Designing an antibody Fv against an AlpA family phage regulatory protein

This site on an AlpA family phage regulatory protein poses a mixed chemical problem. Its helices carry charged side chains beside tryptophans and other nonpolar groups, while the adjoining loops offer both hydrophobic residues and polar backbone. A binder has to cover the greasy surface without leaving buried charges or hydrogen-bonding groups unpartnered. All the structures here are computer models, and every effect on binding is predicted from them rather than measured.

Target sequence: MANSTINLATQRFFISDKEVRETLGISQPTLWRWTQELGFPKAVKGMRGKRPYKEFIEWAKERGMV

Starting Fv: VH: QVQLVQSGAEVKKPGASVKVSCKASGYTFTDGAMHWVRQAPGQGLEWVGWIFFRRGKEFYAQKFRGRVTMTRDTSISTAYMELSRLRSDDTAVYYCARSYGVIFFVAFAYWGRGTLVTVSS VL: QAVLTQPPSVSGAPGQRVTISCTGSSSDDFPFLLVHWYQQLPGTAPKLLIYGNNKRPSGVPDRFSGSKSGTSASLAITGLQAEDEADYYCQSIDGLLFDRVFGGGTQLTVL

In silico complex, binder last:
């Protein structure tokens, strides 16, 4: 299946802090704590309030969230 | 179309071990965690732990650490839970469960039918 | 250990509204994430009823609804029907330890 490795749905690069909070049901202080203490992906340099989407998904997977 | 097919009922004596299987069918399973949840007769649901299929990483509820082992065989889309040094209070139905896609993020959208494990002296 | 507390039982007559509460332990630093609800009919596996505090999967009637405020969540069932007689469980994730936590369950009786 030639499309098994690439499709447009897998090319999302960023997720906002707001969307992270809404997706997980958490507060900004909790997101900050996870970033400082639990290895949650840091905001992208030069893009305030944006996190790398792929790393977010992998962080969630490592915790059984998906 | 997604089904979680579990192994059949088991009867064990105290001190033995049991290994329950859960095969995912109706799709290719490549990512995500399989969770295990048990329910003693007349009791509530109790989370046992999960295993991440791709890397085999596992995480167990504290109550079961030291007695439970979760494994998987990705070639046949099957997860396993083994519980050792069985006691009579391990008598329960053991379910496998998982989420699927971002719509059901962190919720258990799919459940096996359960495997009854009876531990009797 | 984070705990979700549900009443052991609730009851209602056909056509009435019932609610089932799900309250997190009043501990300090262990916030629960989103709350999910499951219906379990006798002799069957649990079925996802409400996810993400208040969203319904396809096929769940709109007389089932969920809400969350602070450390407390609620499942509401309006227009109560005989087939609603079942056990109901809330479930969430401990936001510090990431354990999955079920409430103790609530037996709903339709009178």
């Amino acid at each position: 299946m030639a499309n098994s490795t690439i499709n447009l749905a897998t090319q999302r690069f960023f997720i906002s802090d707001k969307e992270v909070r809404e997706t997980l049901g958490i507060s900004q202080p909790t997101l900050w704590r996870w970033t400082q203490e639990l290895g949650f992906p840091k905001a992208v340099k030069g893009m305030r309030g944006k996190r790398p989407y792929k790393e977010f998904i992998e962080w969630a997977k490592e915790r059984g969230m998906v | 179309q997604v089904q979680l097919v579990q192994s059949g009922a088991e009867v064990k004596k105290p001190g033995a071990s049991v290994k329950v299987s859960c095969k995912a069918s109706g799709y290719t399973f490549t990512d995500g965690a399989m969770h295990w949840v048990r329910q003693a007769p007349g009791q509530g649901l109790e989370w046992v732990g999960w295993i991440f299929f791709r890397r085999g990483k596992e995480f167990y509820a504290q109550k079961f650490r030291g007695r439970v082992t979760m494994t998987r065989d990705t070639s046949i889309s099957t997860a396993y839970m083994e519980l050792s040094r069985l006691r009579s209070d391990d008598t329960a139905v053991y379910y496998c469960a998982r989420s699927y896609g971002v719509i059901f993020f962190v919720a258990f959208a799919y459940w096996g039918r359960g495997t009854l494990v009876t531990v009797s002296s | 250990q984070a705990v979700l507390t549900q009443p052991p039982s609730v009851s209602g007559a056909p056509g009435q509204r019932v609610t089932i509460s799900c309250t997190g332990s009043s501990s300090d630093d262990f916030p629960f994430l989103l709350v999910h609800w499951y219906q379990q009919l006798p002799g069957t596996a649990p079925k996802l009823l409400i996810y993400g505090n208040n969203k319904r999967p396809s096929g769940v009637p709109d007389r089932f609804s969920g809400s969350k405020s602070g450390t407390s969540a609620s499942l509401a069932i309006t227009g109560l029907q005989a087939e609603d007689e079942a056990d109901y469980y809330c479930q969430s994730i401990d936001g510090l330890l990431f354990d999955r936590v079920f409430g103790g369950g609530t037996q709903l009786t339709v009178l």

Numbering runs sequentially along each chain, not by an antibody scheme. Binder residues are marked VH or VL, and unmarked residues belong to the target. Each variant is made from, and compared with, the incumbent, meaning the best design so far.

1. VH A33G + VL R100T. VH A33 rests on target G64 and shares a backbone hydrogen bond with V66, while VL R100 hydrogen-bonds to the backbone of R63 and G64. The pair is expected to reduce affinity, so the starting design stays. The variant cannot be placed reliably on the target, which leaves its contacts unknown. Threonine is probably too short to replace the arginine's bonds, but the glycine may also contribute.

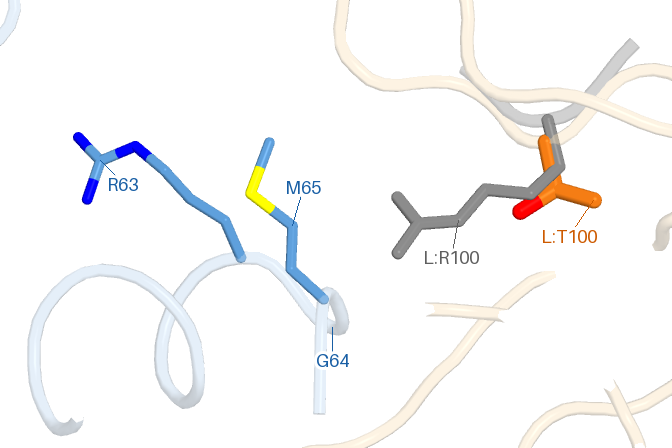
VL R100T beside target R63, G64 and M65, with the old side chain in gray, the new one in orange and target residues in blue. Each close-up shows one of several predicted models, with close polar atoms joined by dashes; only those that persist from model to model count as bonds in the text.

2. VH F52Y + VL L33T. VH F52, in CDR-H2, lies against K61, and VL L33, in CDR-L1, covers I26 and W34. This variant is expected to enhance affinity and becomes the incumbent. The tyrosine keeps the K61 contact, and the threonine retains only W34. Elsewhere, VL F30 reaches W34, VL I93 meets M65, and VL L34 forms a backbone hydrogen bond with L24. A smaller residue may let the light-chain loops settle closer, although neither mutation is tested alone.

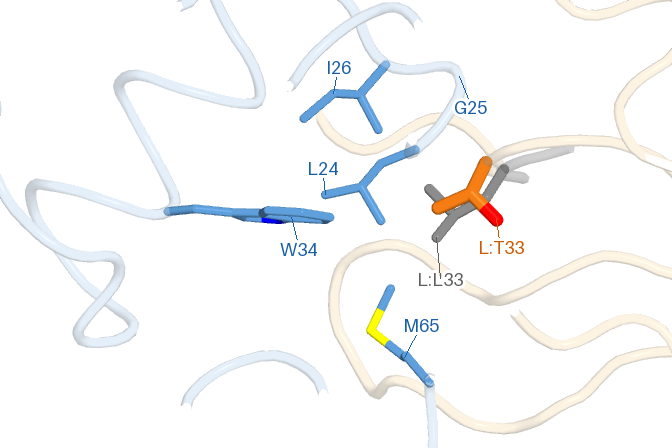
VL L33T with target L24, G25, I26, W34 and M65.

3. VH K57A + VL I93T. VH K57 lies along E62 and forms a salt bridge with it, and VL I93 contacts M65. Reduced affinity is expected, and variant 2 stands. The alanine only grazes E62, the threonine has no steady partner, and VL F30 loses R33 and W34. Giving up either a charge pair or a nonpolar contact could account for the decline.

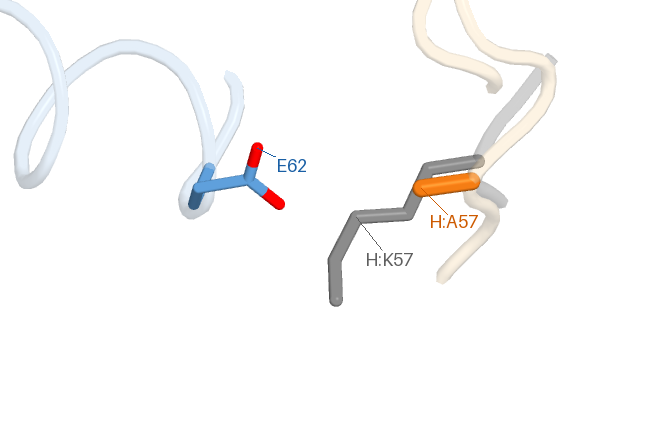
VH K57A next to target E62.

4. VH Y52W + VL L34R. VH Y52 touches K61, while VL L34 sits on L24 and G25, bonded backbone to backbone with L24. Affinity is expected to stay about the same, so the incumbent is kept. The tryptophan spans E58, K61 and E62, and the arginine contacts E22, L24 and G25, bonding to the E22 backbone. However, VH R55 and VH K57 lose their salt bridges to E62, and VL T33 leaves W34. The gains and losses plausibly cancel.

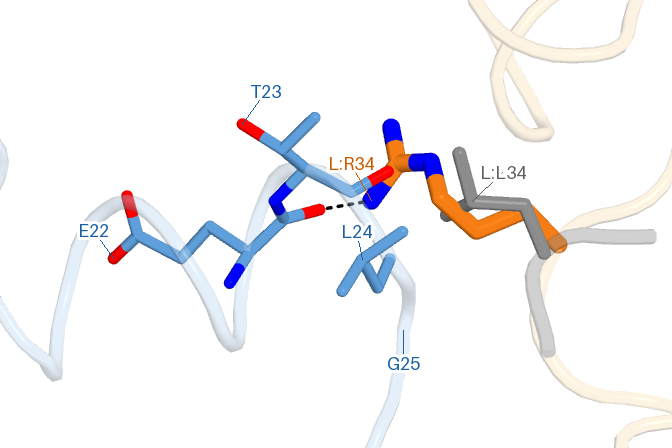
VL L34R with target E22, T23, L24 and G25.

5. VL G95T. This CDR-L3 glycine has no side chain and hydrogen-bonds to W34 through its backbone. The mutation is expected to enhance affinity greatly, making this variant the incumbent. The threonine nestles against T30 and W34, and its backbone bonds to both R33 and W34. The pose shifts, and VH Y52 now touches G64 and bonds to the backbone of K61 and V66, while some contacts, including VH F105 with T23, disappear. The small branched side chain likely fills unused space, and the reseating may add to the benefit.

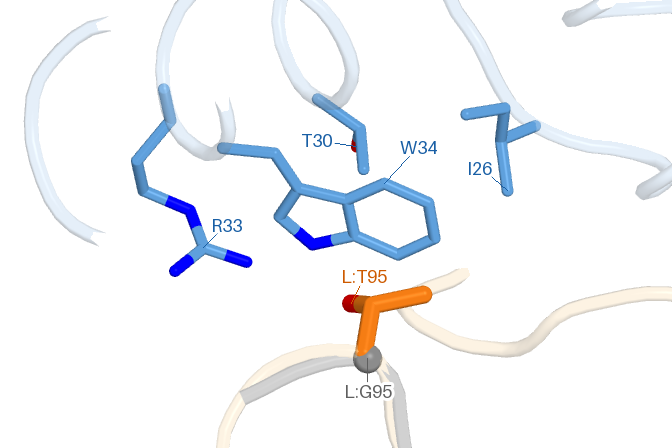
VL G95T among target I26, T30, R33 and W34.

6. VH A109G + VL I93F. VH A109, in CDR-H3, has no steady target contact, and VL I93 now only brushes M65. A large reduction in affinity is expected, and variant 5 remains in place. The phenylalanine reaches W34 and M65, but VH Y52 loses its backbone bonds and its contact with G64. The ring may push the Fv out of position, or the glycine, which also lacks a target partner, may loosen its loop.

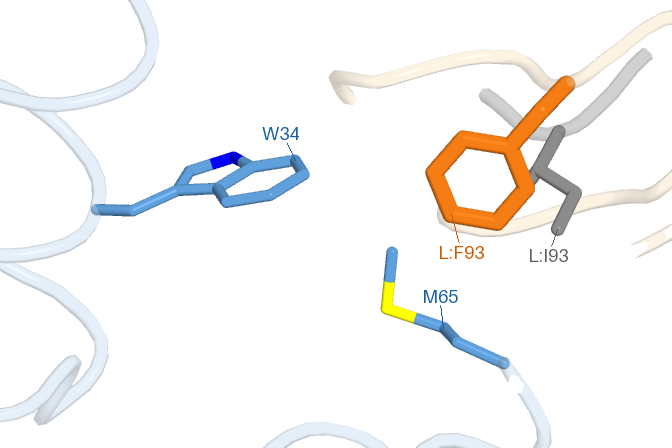
VL I93F beside target W34 and M65.

7. VH Y52V + VH I103Y. VH Y52 touches K61 and G64 and bonds to the backbone of K61 and V66, while VH I103 leans on V66. Together the mutations are expected to reduce affinity, and both are dropped. Neither new residue holds a steady contact. Valine lacks tyrosine's reach and hydroxyl, and the new ring may not fit where the isoleucine sat.

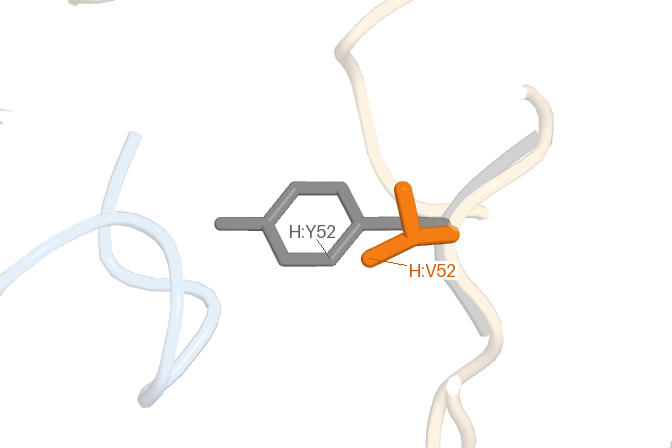
VH Y52V, with the old binder overlaid on the new pose and no target residue near enough to draw.

8. VH V106L + VL F98Q. VH V106 contacts M65, and VL F98 fits among W34, L38, W59, R63 and M65. Little change in affinity is expected, and the incumbent holds. In a shifted pose, the glutamine keeps only W34 and L38, whereas the leucine adds L24 and a backbone bond with M65. VH Y52 loses its backbone bonds as VH D31 gains a salt bridge to K61. The new contacts may offset the loss of the aromatic ring.

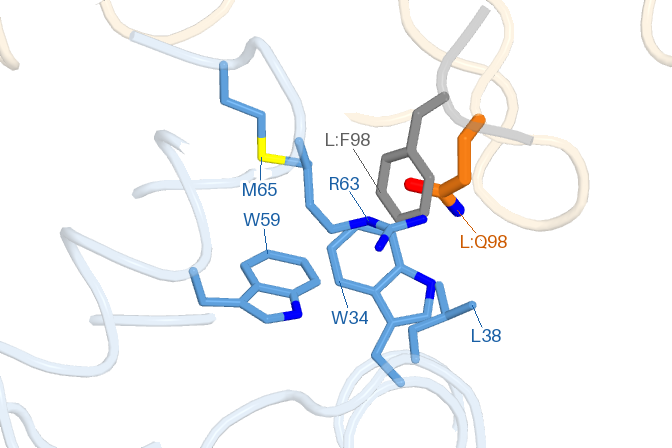
VL F98Q with target W34, L38, W59, R63 and M65.

9. VH R55E + VL F32L. VH R55 forms a salt bridge with E62, and VL F32 skims G25 and I26. This combination is expected to reduce affinity and is set aside. The glutamate pairs with K61 instead, VH K57 also loses its bridge to E62, and the leucine just grazes G25. Positive charge facing E62 may be worth more than the new pairing, though the light-chain mutation could share the blame.

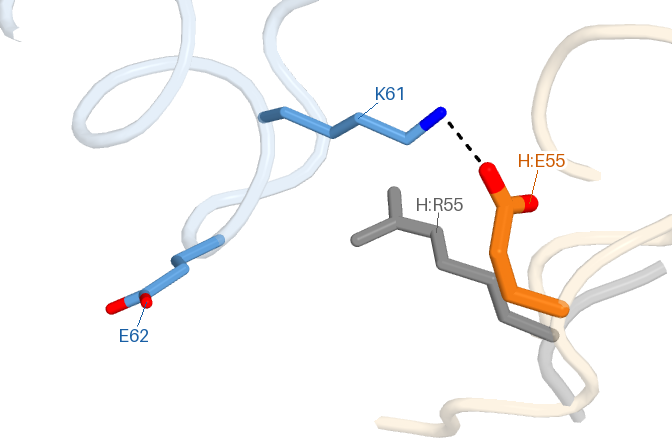
VH R55E beside target K61 and E62.

10. VL F32S. The same phenylalanine, in marginal contact with G25 and I26, now changes alone. Affinity is expected to fall, so the serine is not kept. It does lie against I26 and S27, but the pose moves and VH Y52 loses its backbone bonds. The ring may help shape CDR-L1, a role that its few target contacts would not reveal.

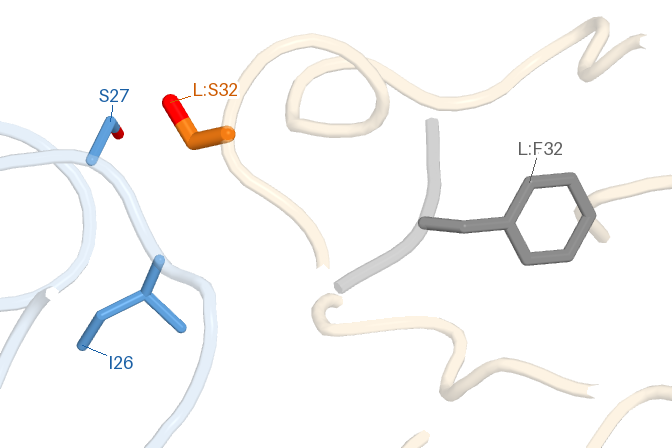
VL F32S near target I26 and S27, with the old binder overlaid on the new pose.

11. VL R100W. This CDR-L3 arginine donates hydrogen bonds to the backbone of R63 and G64. Tryptophan is expected to reduce affinity, and the arginine stays. The indole rests on G64 and M65 without making those bonds, and the backbone bonds of VH Y52 go too. Consistent with variant 1, this stretch of backbone seems to prefer a long, flexible donor to nonpolar cover.

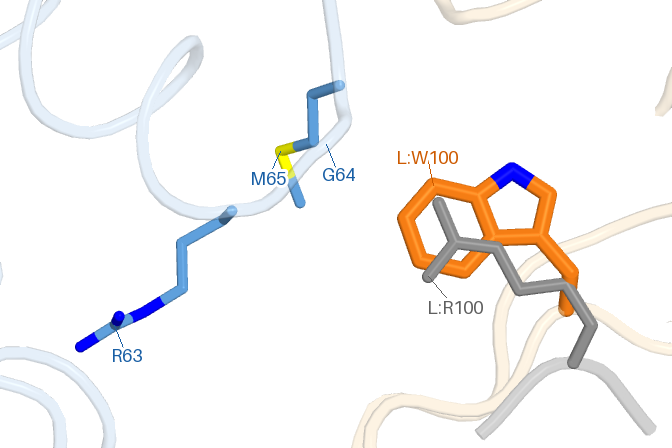
VL R100W with target R63, G64 and M65.

12. VH F104V + VL I93F. VH F104 covers a largely nonpolar patch formed by T23, F56, I57 and V66, while VL I93 hardly reaches M65. The expected result is reduced affinity, leaving the incumbent unchanged. The valine loses the patch, VL F93 again meets W34 and M65, and the pose shifts. Lost hydrophobic burial is a likely cost, but VL I93F also appears in variant 6 and may itself be harmful.

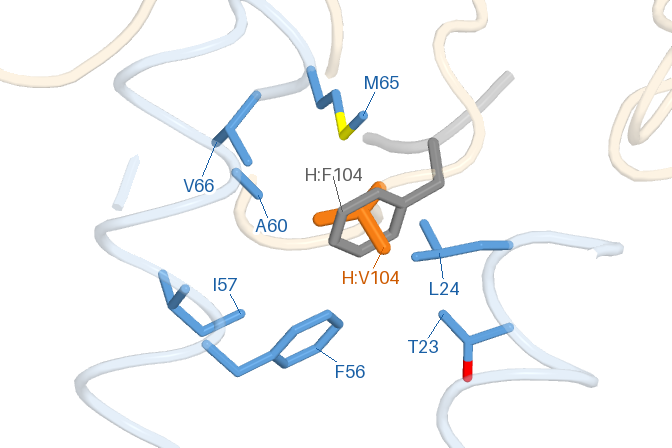
VH F104V with target T23, L24, F56, I57, A60, M65 and V66.

13. VL D29G + VL L96M. VL D29 hydrogen-bonds to S27, and VL L96 lies against R33. These mutations are expected to leave affinity essentially unchanged and are not carried forward. The glycine gives up the bond, while the methionine preserves the R33 contact. The bond may be worth little because water can replace it, and methionine is chemically close to leucine.

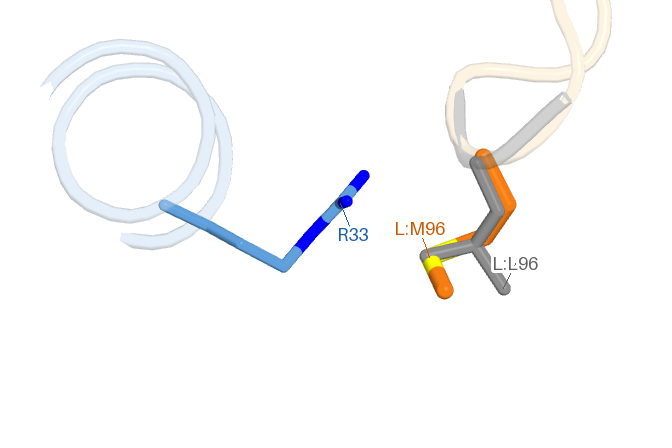
VL L96M next to target R33.

14. VH Y52W + VL F98Q. VH Y52 bonds to the backbone of K61 and V66, and VL F98 occupies the patch around W34, W59 and M65. The pairing is expected to reduce affinity, so variant 5 continues. As the pose shifts, the tryptophan spreads over E58, K61 and E62 without the tyrosine's bonds, and the glutamine touches only L38 and R63. Both mutations appear in earlier neutral variants, but context probably matters: the parent of variant 4 lacks these tyrosine bonds, and variant 8 has VH V106L as possible compensation.

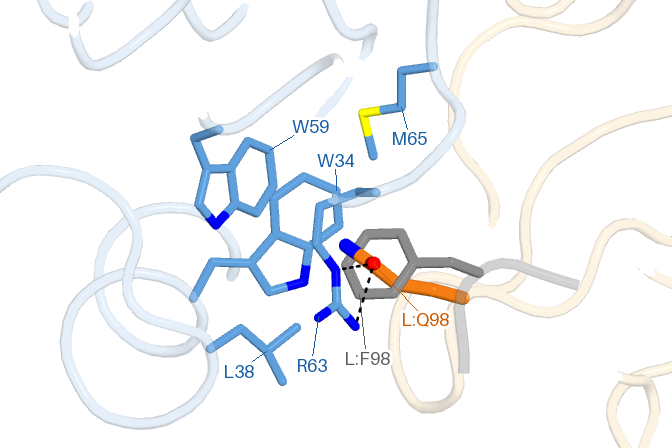
VL F98Q among target W34, L38, W59, R63 and M65.

15. VH V106L + VL L96I. VH V106 touches M65, and VL L96 touches R33. Lower affinity is expected, and neither mutation is retained. The leucine adds L24, this time without the M65 backbone bond seen in variant 8, and the isoleucine scarcely reaches R33. The pose shifts and VH Y52 loses its backbone bonds, suggesting that even modest changes in length and branching can disturb the fit.

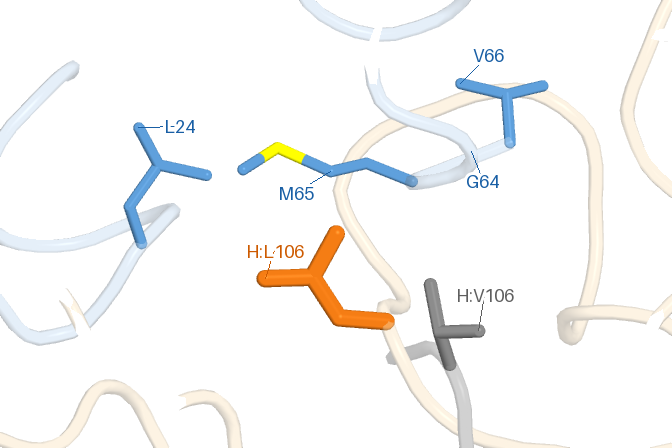
VH V106L with target L24, G64, M65 and V66.

16. VH F104M + VL T33R. VH F104 sits on T23, F56, I57 and V66, and VL T33 contacts I26 in the incumbent's pose. The variant is expected to reduce affinity and is discarded. The Fv moves, the methionine finds no steady contact, and the arginine only brushes G25. A flexible chain may be a poor substitute for the ring, and arginine may be too large or too charged for the space beside I26.

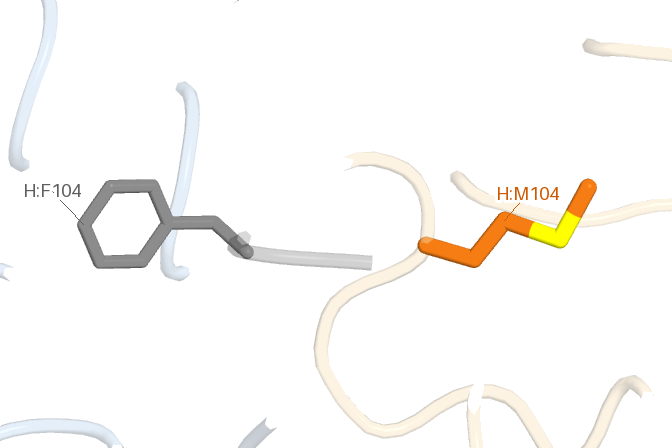
VH F104M, with the old binder superimposed on the new pose and no target residue close enough to show.

17. VH S99N. This serine at the start of CDR-H3 makes no steady contact with the target. No appreciable change in affinity is expected, and the serine is kept. The asparagine just reaches G64, probably too lightly to matter.

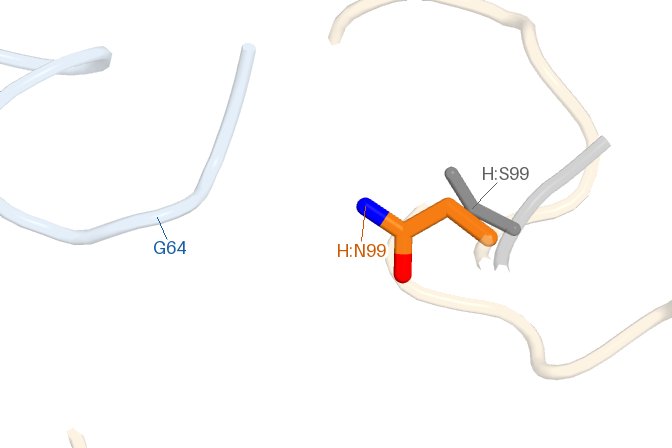
VH S99N near target G64, with the old binder overlaid on the new pose.

The best design overall is variant 5, which carries VH F52Y + VL L33T + VL G95T. It is expected to have much higher affinity than the starting Fv, and its interface is modelled with moderate confidence.

Final Fv: VH: QVQLVQSGAEVKKPGASVKVSCKASGYTFTDGAMHWVRQAPGQGLEWVGWIYFRRGKEFYAQKFRGRVTMTRDTSISTAYMELSRLRSDDTAVYYCARSYGVIFFVAFAYWGRGTLVTVSS VL: QAVLTQPPSVSGAPGQRVTISCTGSSSDDFPFTLVHWYQQLPGTAPKLLIYGNNKRPSGVPDRFSGSKSGTSASLAITGLQAEDEADYYCQSIDTLLFDRVFGGGTQLTVL

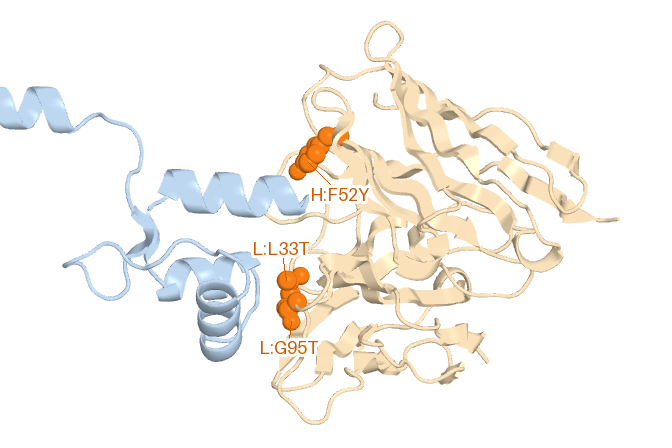
The whole final complex, with the target in pale blue, the binder in pale orange and the side chains that differ from the start as orange spheres.

Against this target, the predictions most clearly favor a small branched side chain, threonine, at VL 95 beside T30 and W34. They also favor hydrogen-bond donors that reach the backbone near the target's C-terminus: arginine at VL 100 for R63 and G64, and tyrosine at VH 52 for K61 and V66. The tyrosine enters together with threonine at VL 33, so those two share their credit.

Paired mutations give less certain support to aromatic rings at VH 104, over F56, I57 and V66, and at VL 98, among W34, W59 and M65, although glutamine at VL 98 is tolerated alongside VH V106L. They likewise point to positive charges at VH 55 and VH 57, facing E62. VH 99, VL 29 and VL 96 appear to accept some change.

The predictions argue against replacing VL F32 or VL R100 and, more tentatively, against an aromatic or polar residue at VL 93. Above all, they favor judging a mutation by the whole interface, since a new local contact often comes with the loss of hydrogen bonds or salt bridges elsewhere.